The target is the bacterial glycine cleavage system H protein.

Target sequence: MKYTKEHEWLRVEGDLVVVGITEHAATQLGDVVFIELPEIETVVAEGDEVAVIESVKAASDISAPMDGEIVAVNEKLVDKPGLVNDDPMAAWFFKMKVDDLSVLDDFMDEDEYQDLIG

Starting antibody Fv, with heavy (HC) and light (LC) chains each numbered sequentially: VH: EVQLLESGGGLVQPGGSLRLSCAASGFTFSSYRMSWVRQAPGKGLEWVSSINSDGSNTYYADSVKGRFTISRDNSKNTLYLQMNSLRAEDTAVYYCARIIKVKNNRNTGMDVWGQGTTVTVSS VL: QAVLTQPASLSASPGASASLTCTLRSGILVFFYSIYWYQQKPGSPPQYLLRYSSDLDKQQGSGVPSRFSGSKDASANAGILLISGLQSEDEADYYCMIKHNMRTVFGGGTKLTVL

Predicted starting complex, target first:
């Protein structure tokens, strides 16, 4: 499990990278009421907006953490956005195919992320 | 010491073109993302464009998209901004800036700025 | 509505403190952003002062005195630049900046006058 400074978690599943938001981010957002997910087969560059998350407090974007292609989205989150609050580490948003999984070596492990959030 | 030096500014008529250059020294240029930021006379800072370390991804402010092209030549340690279809509102000092490199963080600011090069678009 | 709002001007006396605010528009939370601060003196390029995300995730710019510090006010949805022990050389324009979806957004700037 790897983490970004944008409070996203990254999990490897075969040759795919699975992306969600951390429990810390979900707590800061509060009750999530709306999620928009990308279209499958969208080619993305690092930093492109790929999903929208809206809570009772605010809206935020989820950006692509790396270059790749969106190959799966979690449609359950569109119907039940509150799953993000209930179990953020299980509430994956999308899966992406990347050319080289070694890019994950540049992201934080859990201990580094816990140090970040204090 | 880390240095950025812009060049290529000047006077140009509306609709004209100009190419800015930024010579980098004192750091591993190919490891850093780079940005152009401009400042119109008496106005604040306005981001123009950014480029990742290998040049494969570029980003533009809406005000310049389709008219400006950012590029880099890592073998020459040089950043470029090709400006086409110039308008009076493009008149500004253009700064080259280095984006801070932080492991696993794509949303960082700029730590080193050049002295700027002046572009004047006037008939 | 501007993404970042800064007061246009602020005055303070030498030796006092100045607190410069950078307010994010409604609908985005300061919690999720690193706030970057820049100083600019007339005729010169901007200079990086510091970044603040949290007390455990911050960075002072090279050579920037410790009397410059950052913080956040969550209830005001704002980043704060605190300058203590004001000196006449601190008279300058100050810009905040965030990066969102690889786009860079600057505040309008605050002119700090020390008198």
């Amino acid at each position: 499990m790897k983490y970004t400074k944008e409070h996203e978690w990254l999990r490897v599943e075969g040759d795919l990278v699975v992306v969600g938001i951390t429990e810390h981010a979900a707590t800061q957002l509060g009750d999530v009421v709306f999620i928009e997910l990308p279209e499958i087969e969208t080619v993305v560059a690092e930093g492109d907006e790929v999903a929208v998350i809206e809570s009772v407090k605010a809206a935020s974007d989820i950006s692509a953490p790396m270059d790749g292609e969106i190959v799966a989205v979690n449609e359950k989150l569109v119907d039940k956005p509150g799953l993000v609050n209930d179990d953020p580490m299980a509430a994956w948003f999308f899966k992406m195919k990347v050319d080289d999984l070694s890019v994950l070596d540049d992201f934080m492990d859990e201990d580094e992320y816990q140090d970040l959030i204090g | 010491e880390v240095q950025l030096l812009e060049s290529g500014g000047g006077l140009v008529q509306p609709g004209g073109s100009l190419r800015l250059s930024c010579a980098a020294s004192g750091f591993t240029f190919s490891s850093y993302r780079m940005s152009w930021v401009r400042q119109a006379p008496g106005k604040g800072l306005e981001w123009v464009s950014s480029i990742n370390s290998d040049g494969s991804n570029t980003y533009y402010a809406d005000s310049v998209k389709g008219r400006f092209t950012i590029s880099r030549d890592n073998s020459k340690n040089t950043l470029y901004l090709q400006m086409n279809s110039l308008r009076a509102e493009d008149t500004a000092v253009y700064y080259c800036a280095r984006i801070i490199k932080v492991k696993n963080n794509r949303n960082t600011g700029m730590d080193v700025w050049g002295q700027g090069t002046t572009v004047t678009v006037s008939s | 509505q501007a993404v970042l709002t800064q007061p246009a001007s602020l005055s303070a006396s030498p030796g006092a403190s100045a607190s410069l605010t950078c307010t994010l528009r409604s609908g985005i939370l300061v919690f999720f952003y690193s706030i970057y601060w820049y100083q600019q003196k007339p005729g010169s390029p901007p200079q990086y002062l510091l970044r603040y995300s949290s007390d455990l995730d911050k960075q002072q710019g090279s050579g920037v005195p410790s009397r410059f510090s950052g913080s956040k006010d969550a209830s005001a949805n704002a980043g704060i630049l605190l300058i203590s022990g004001l000196q006449s050389e601190d008279e300058a324009d100050y810009y905040c900046m965030i990066k969102h979806n690889m786009r860079t957004v600057f505040g309008g700037g605050t002119k700090l006058t020390v008198l």

All structures and effects on binding reported here are computed rather than measured.

## Round 1: LC F31L

LC F31L replaces a CDR-L1 phenylalanine that rests against target His7, His24 and Gln28. Introduced into the binder, it gives a predicted affinity that is severely compromised. The variant cannot be placed reliably on the target. Leucine is also hydrophobic, so the site probably depends on the breadth and flatness of the ring.

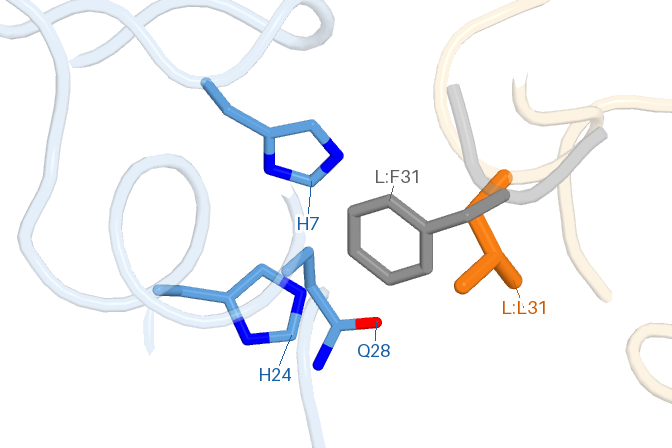
LC F31L beside target His7, His24 and Gln28, with the old side chain gray, the new one orange and target residues blue. Each close-up shows one of several predicted models, with close polar atoms joined by dashes; some don't hold up in repeat predictions, and the text doesn't count them.

## Round 2: HC R106W

HC R106W removes a CDR-H3 arginine that forms salt bridges with target Glu6 and Glu8, hydrogen-bonds to the backbone of Ser63 and Ala64, and lies against Glu46 and Pro65. Judged against the running best, the variant's modelled hold is looser. Its contacts are uncertain, but a bulky, neutral indole presumably cannot satisfy this acidic site.

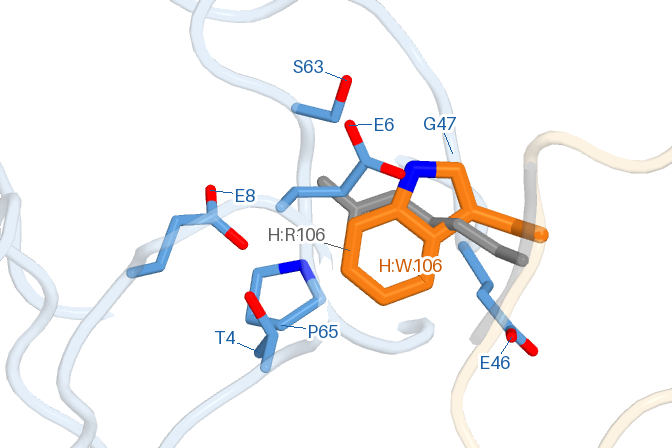
HC R106W among target residues including Glu6, Glu8, Glu46 and Ser63.

## Round 3: LC L56D

LC L56D alters a CDR-L2 leucine that grazes the target's C-terminal residues, Asp115 to Gly118. The computed binding call is a large loss. No dependable binding mode emerges. Aspartate may be repelled by target Asp115 and is likely a poor neighbor for nonpolar Leu116 and Ile117.

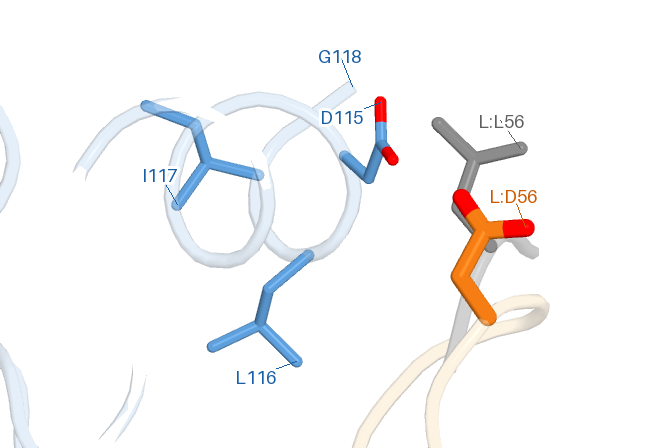
LC L56D near target Asp115, Leu116, Ile117 and Gly118.

## Round 4: HC R106K

HC R106K puts lysine in place of the arginine paired with target Glu6 and Glu8. The resulting binder's predicted affinity is compromised, and its position on the target is unresolved. Positive charge alone appears insufficient, perhaps because lysine lacks the planar guanidinium group that can engage carboxylates and backbone together.

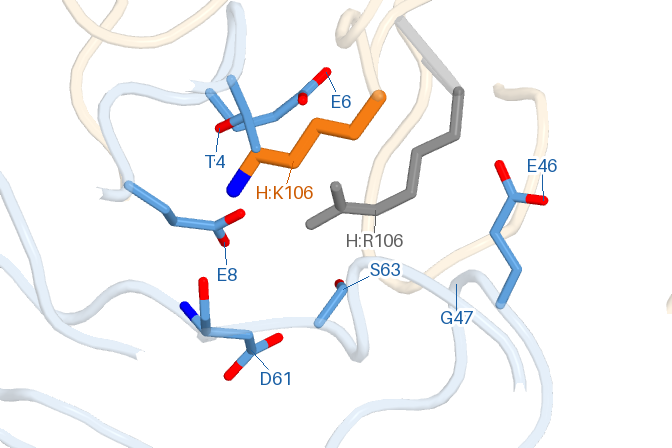
HC R106K, laid onto the earlier design's pose, near target Glu6, Glu8, Asp61 and Ser63.

## Round 5: LC I28L

LC I28L changes a CDR-L1 isoleucine in marginal contact with target Ala58 and Ala59. The variant's modelled hold is neither appreciably firmer nor looser than that of the running best, and the substitution is not kept. Leucine skims the same residues, suggesting that either branching pattern fits. Elsewhere, HC Tyr59 loses its hydrogen bond to target Glu46, and HC Arg106 loses contact with target Ala64 and Pro65, at no evident cost.

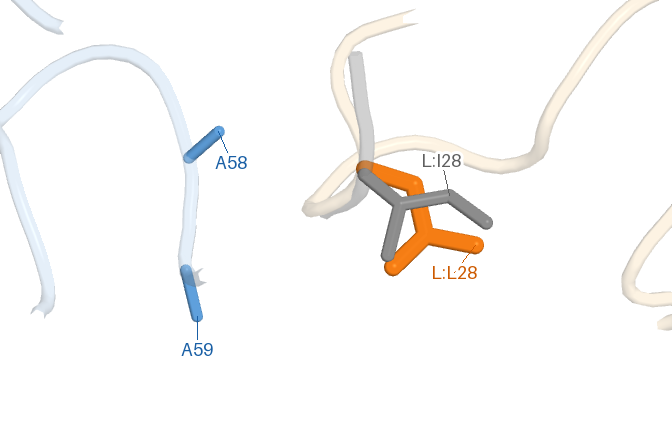
LC I28L beside target Ala58 and Ala59.

## Round 6: HC R106Y

HC R106Y exchanges the arginine bridging target Glu6 and Glu8 for tyrosine. The predicted result for binding is a loss, with no trustworthy geometry to inspect. Together with tryptophan and lysine, tyrosine suggests that this site needs arginine's combination of charge, reach and hydrogen bonding.

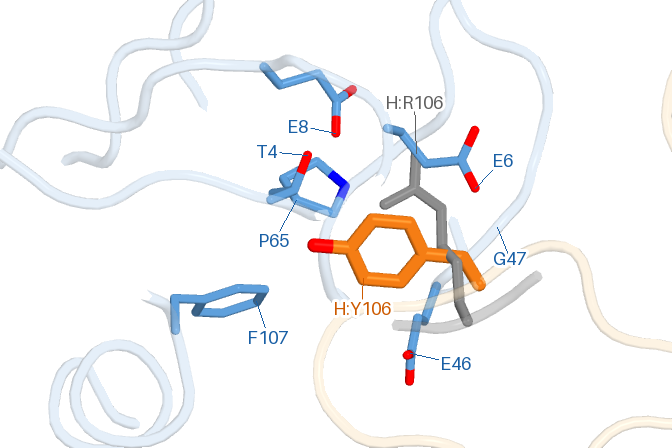
HC R106Y among target residues including Glu6, Glu8, Glu46 and Pro65.

## Round 7: LC F31T

LC F31T substitutes threonine for the ring lying against target His7, His24 and Gln28. It gives an expected affinity that is heavily compromised. The new contacts cannot be assigned, but small, polar threonine probably fails, like leucine, to cover the surface that phenylalanine spans.

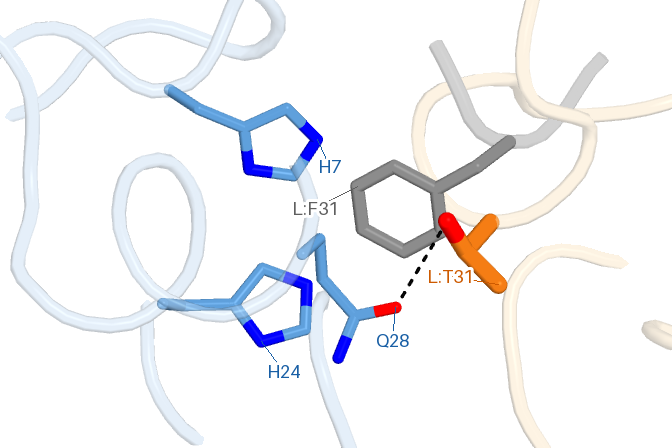
LC F31T beside target His7, His24 and Gln28.

## Round 8: HC N105P

HC N105P replaces a CDR-H3 asparagine that leans on target Lys5. Relative to the running best, the variant's predicted hold is looser, and it has no well-defined placement. Proline restricts the backbone and removes an amide hydrogen, which may distort the loop immediately before HC Arg106.

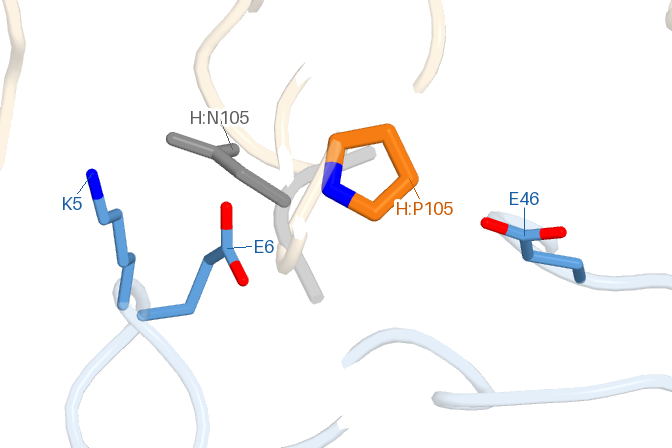
HC N105P, superposed on the earlier design's pose, near target Lys5, Glu6 and Glu46.

## Round 9: LC L29K

LC L29K introduces a charge where a CDR-L1 leucine sits against target Ala58. The binding call is a large predicted loss. The bound arrangement is uncertain, though lysine plausibly sacrifices a nonpolar contact while bringing like charge toward target Lys57.

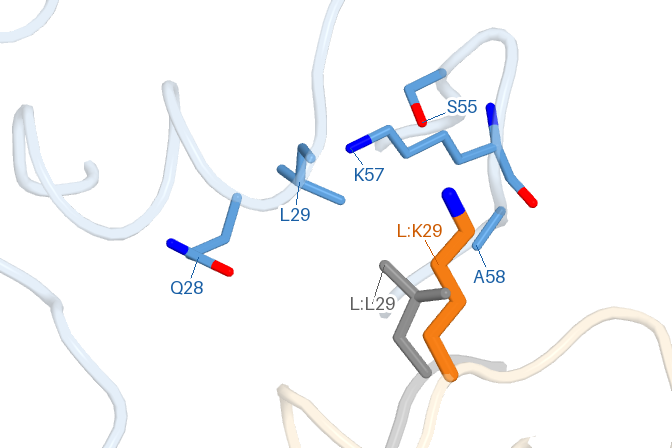
LC L29K, laid onto the earlier design's pose, near target Gln28, Leu29, Lys57 and Ala58.

## Round 10: HC Y59N

HC Y59N shortens a CDR-H2 residue that hydrogen-bonds to the backbone of target Glu46. With this substitution, computed affinity is compromised. Asparagine makes no persistent contact with the target, probably because it cannot span the gap that tyrosine crosses.

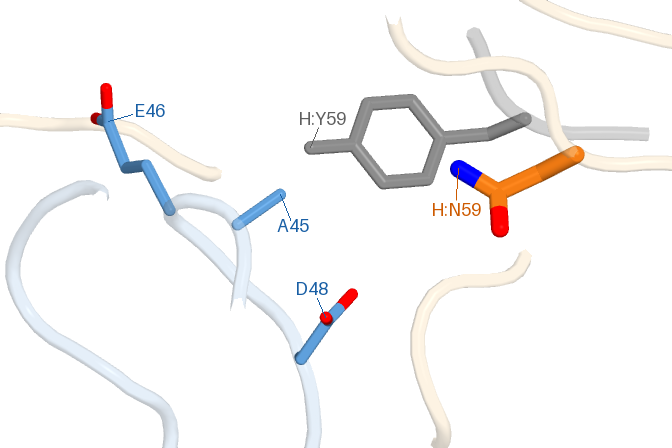
HC Y59N near target Ala45, Glu46 and Asp48.

## Round 11: LC F32H

LC F32H changes a CDR-L1 phenylalanine that covers the target's helical residues Ala25 and Leu29. Judged against the running best, the modelled hold is far looser. No reliable complex is obtained. Histidine's smaller, polar ring is likely a poor match for this hydrophobic patch.

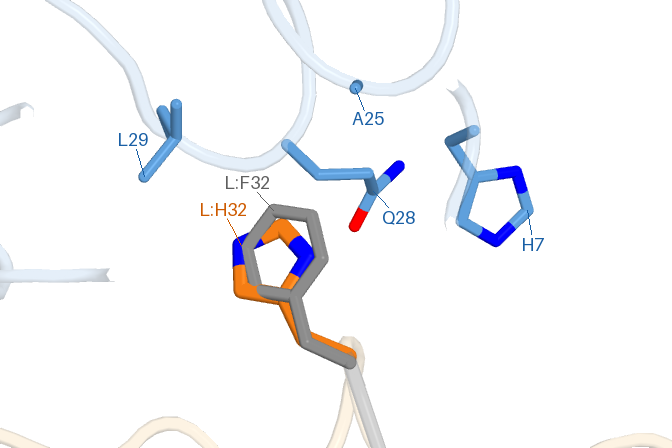
LC F32H, superposed on the earlier design's pose, beside target His7, Ala25, Gln28 and Leu29.

## Round 12: LC S54R

LC S54R enlarges a CDR-L2 serine that brushes target Leu116. The computed call is a large loss of binding, and the starting design remains the running best. Arginine may be too bulky here, but the variant has no settled placement, so contacts cannot confirm this.

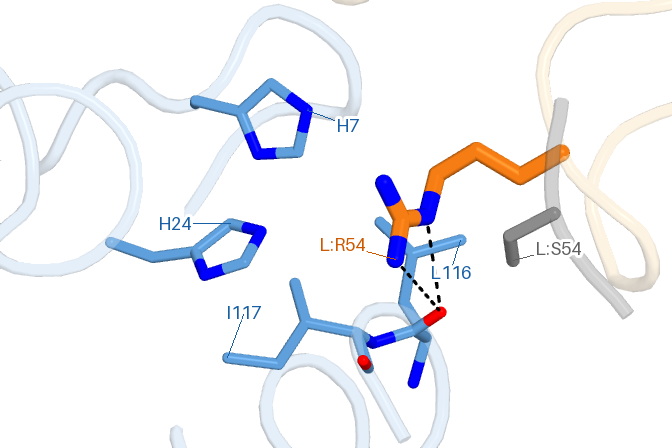
LC S54R near target His7, His24, Leu116 and Ile117.

## Round 13: HC N57F

HC N57F replaces a CDR-H2 asparagine that touches target Ala45. Introduced into the binder, it gives a predicted affinity that is improved, and the variant becomes the running best. Phenylalanine lies across both target Val44 and Ala45, probably burying more nonpolar surface. HC Tyr59 shifts its hydrogen bond from the target's Glu46 backbone to Asp48, and HC Arg106 gains contact with target Gly47.

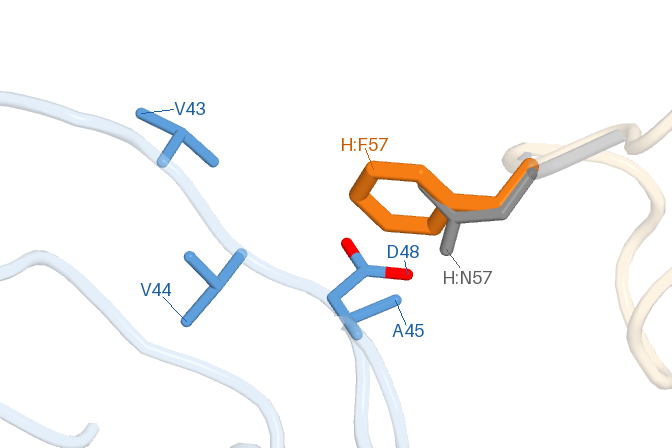
HC N57F, with the old binder laid onto the new pose, beside target Val43, Val44, Ala45 and Asp48.

## Round 14: HC N104G

HC N104G removes the side chain of a CDR-H3 asparagine that contacts target Asp106 and Phe107 and hydrogen-bonds to the Asp106 backbone. Against the running best, the variant's expected hold is firmer, and the substitution is carried forward with HC N57F. Glycine bonds backbone to backbone with target Lys5 and Asp106. HC Arg106 and Asn107 gain hydrogen bonds to target Glu6, while LC Met102 loses contact with target Gly47. Glycine's small size and flexibility may let the main chains approach more closely.

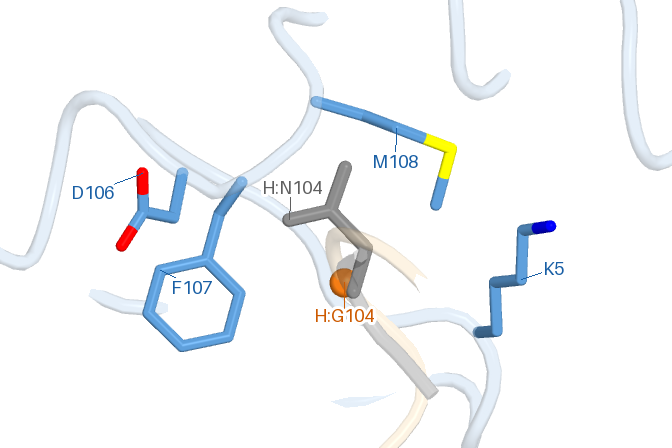
HC N104G near target Lys5, Asp106, Phe107 and Met108.

## Round 15: HC N105G

HC N105G trims the neighboring asparagine, which rests on target Lys5. The predicted binding call is a large gain, and the substitution is kept. Glycine itself only grazes target Lys5, Glu6, Glu46 and Phe107. Around it, new hydrogen bonds link HC Arg33 to the target's Glu46 backbone, the HC Lys103 backbone to target Lys5, and the HC Asn107 backbone to target Glu46. HC Asn107 gives up its bond to target Glu6, and LC Asp57 loses contact with target Leu116. The benefit probably comes from letting the loop resettle, consistent with the opposite effect of rigid proline here.

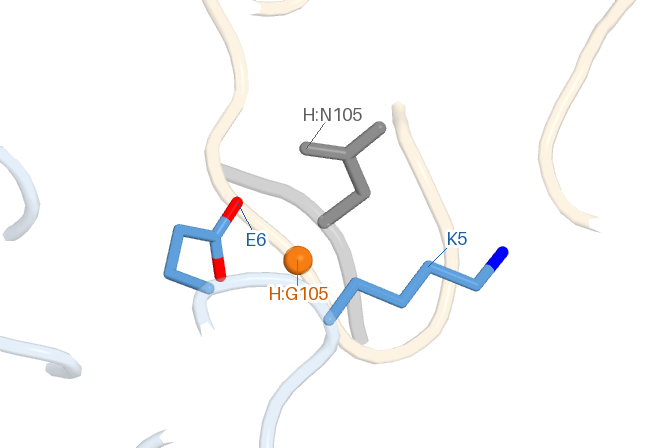
HC N105G beside target Lys5 and Glu6.

## Final design and target preferences

The best design overall is HC N57F/N104G/N105G, which is predicted to bind far better than the start and has a confidently modelled interface.

Final sequence: VH: EVQLLESGGGLVQPGGSLRLSCAASGFTFSSYRMSWVRQAPGKGLEWVSSINSDGSFTYYADSVKGRFTISRDNSKNTLYLQMNSLRAEDTAVYYCARIIKVKGGRNTGMDVWGQGTTVTVSS VL: QAVLTQPASLSASPGASASLTCTLRSGILVFFYSIYWYQQKPGSPPQYLLRYSSDLDKQQGSGVPSRFSGSKDASANAGILLISGLQSEDEADYYCMIKHNMRTVFGGGTKLTVL

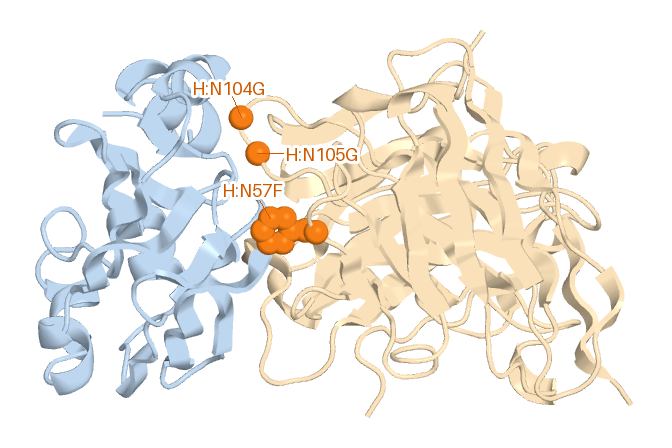
The whole final complex, with the target pale blue, the binder pale orange and side chains that differ from the start as orange spheres.

On the heavy chain, the predictions favor arginine at 106 to engage target Glu6, Glu8 and the Ser63–Ala64 backbone, and disfavor lysine, tryptophan or tyrosine there. They favor glycines at HC 104 and 105, apparently to allow backbone hydrogen bonding, and disfavor proline at 105. HC 57 does better with phenylalanine, which covers target Val43 to Ala45 in the final model, while HC 59 appears to need tyrosine's reach toward target Glu46 or Asp48.

On the light chain, the predictions favor keeping a hydrophobic face: Phe31 against target His7, His24 and Gln28, Phe32 against target Ala25 and Leu29, Leu29 against target Ala58, and Leu56 against target Leu116. LC 28 accepts isoleucine or leucine. The changes to avoid, given their large predicted losses, are leucine or threonine at LC 31, histidine at LC 32, and the charged side chains tried at LC 29, 54 and 56.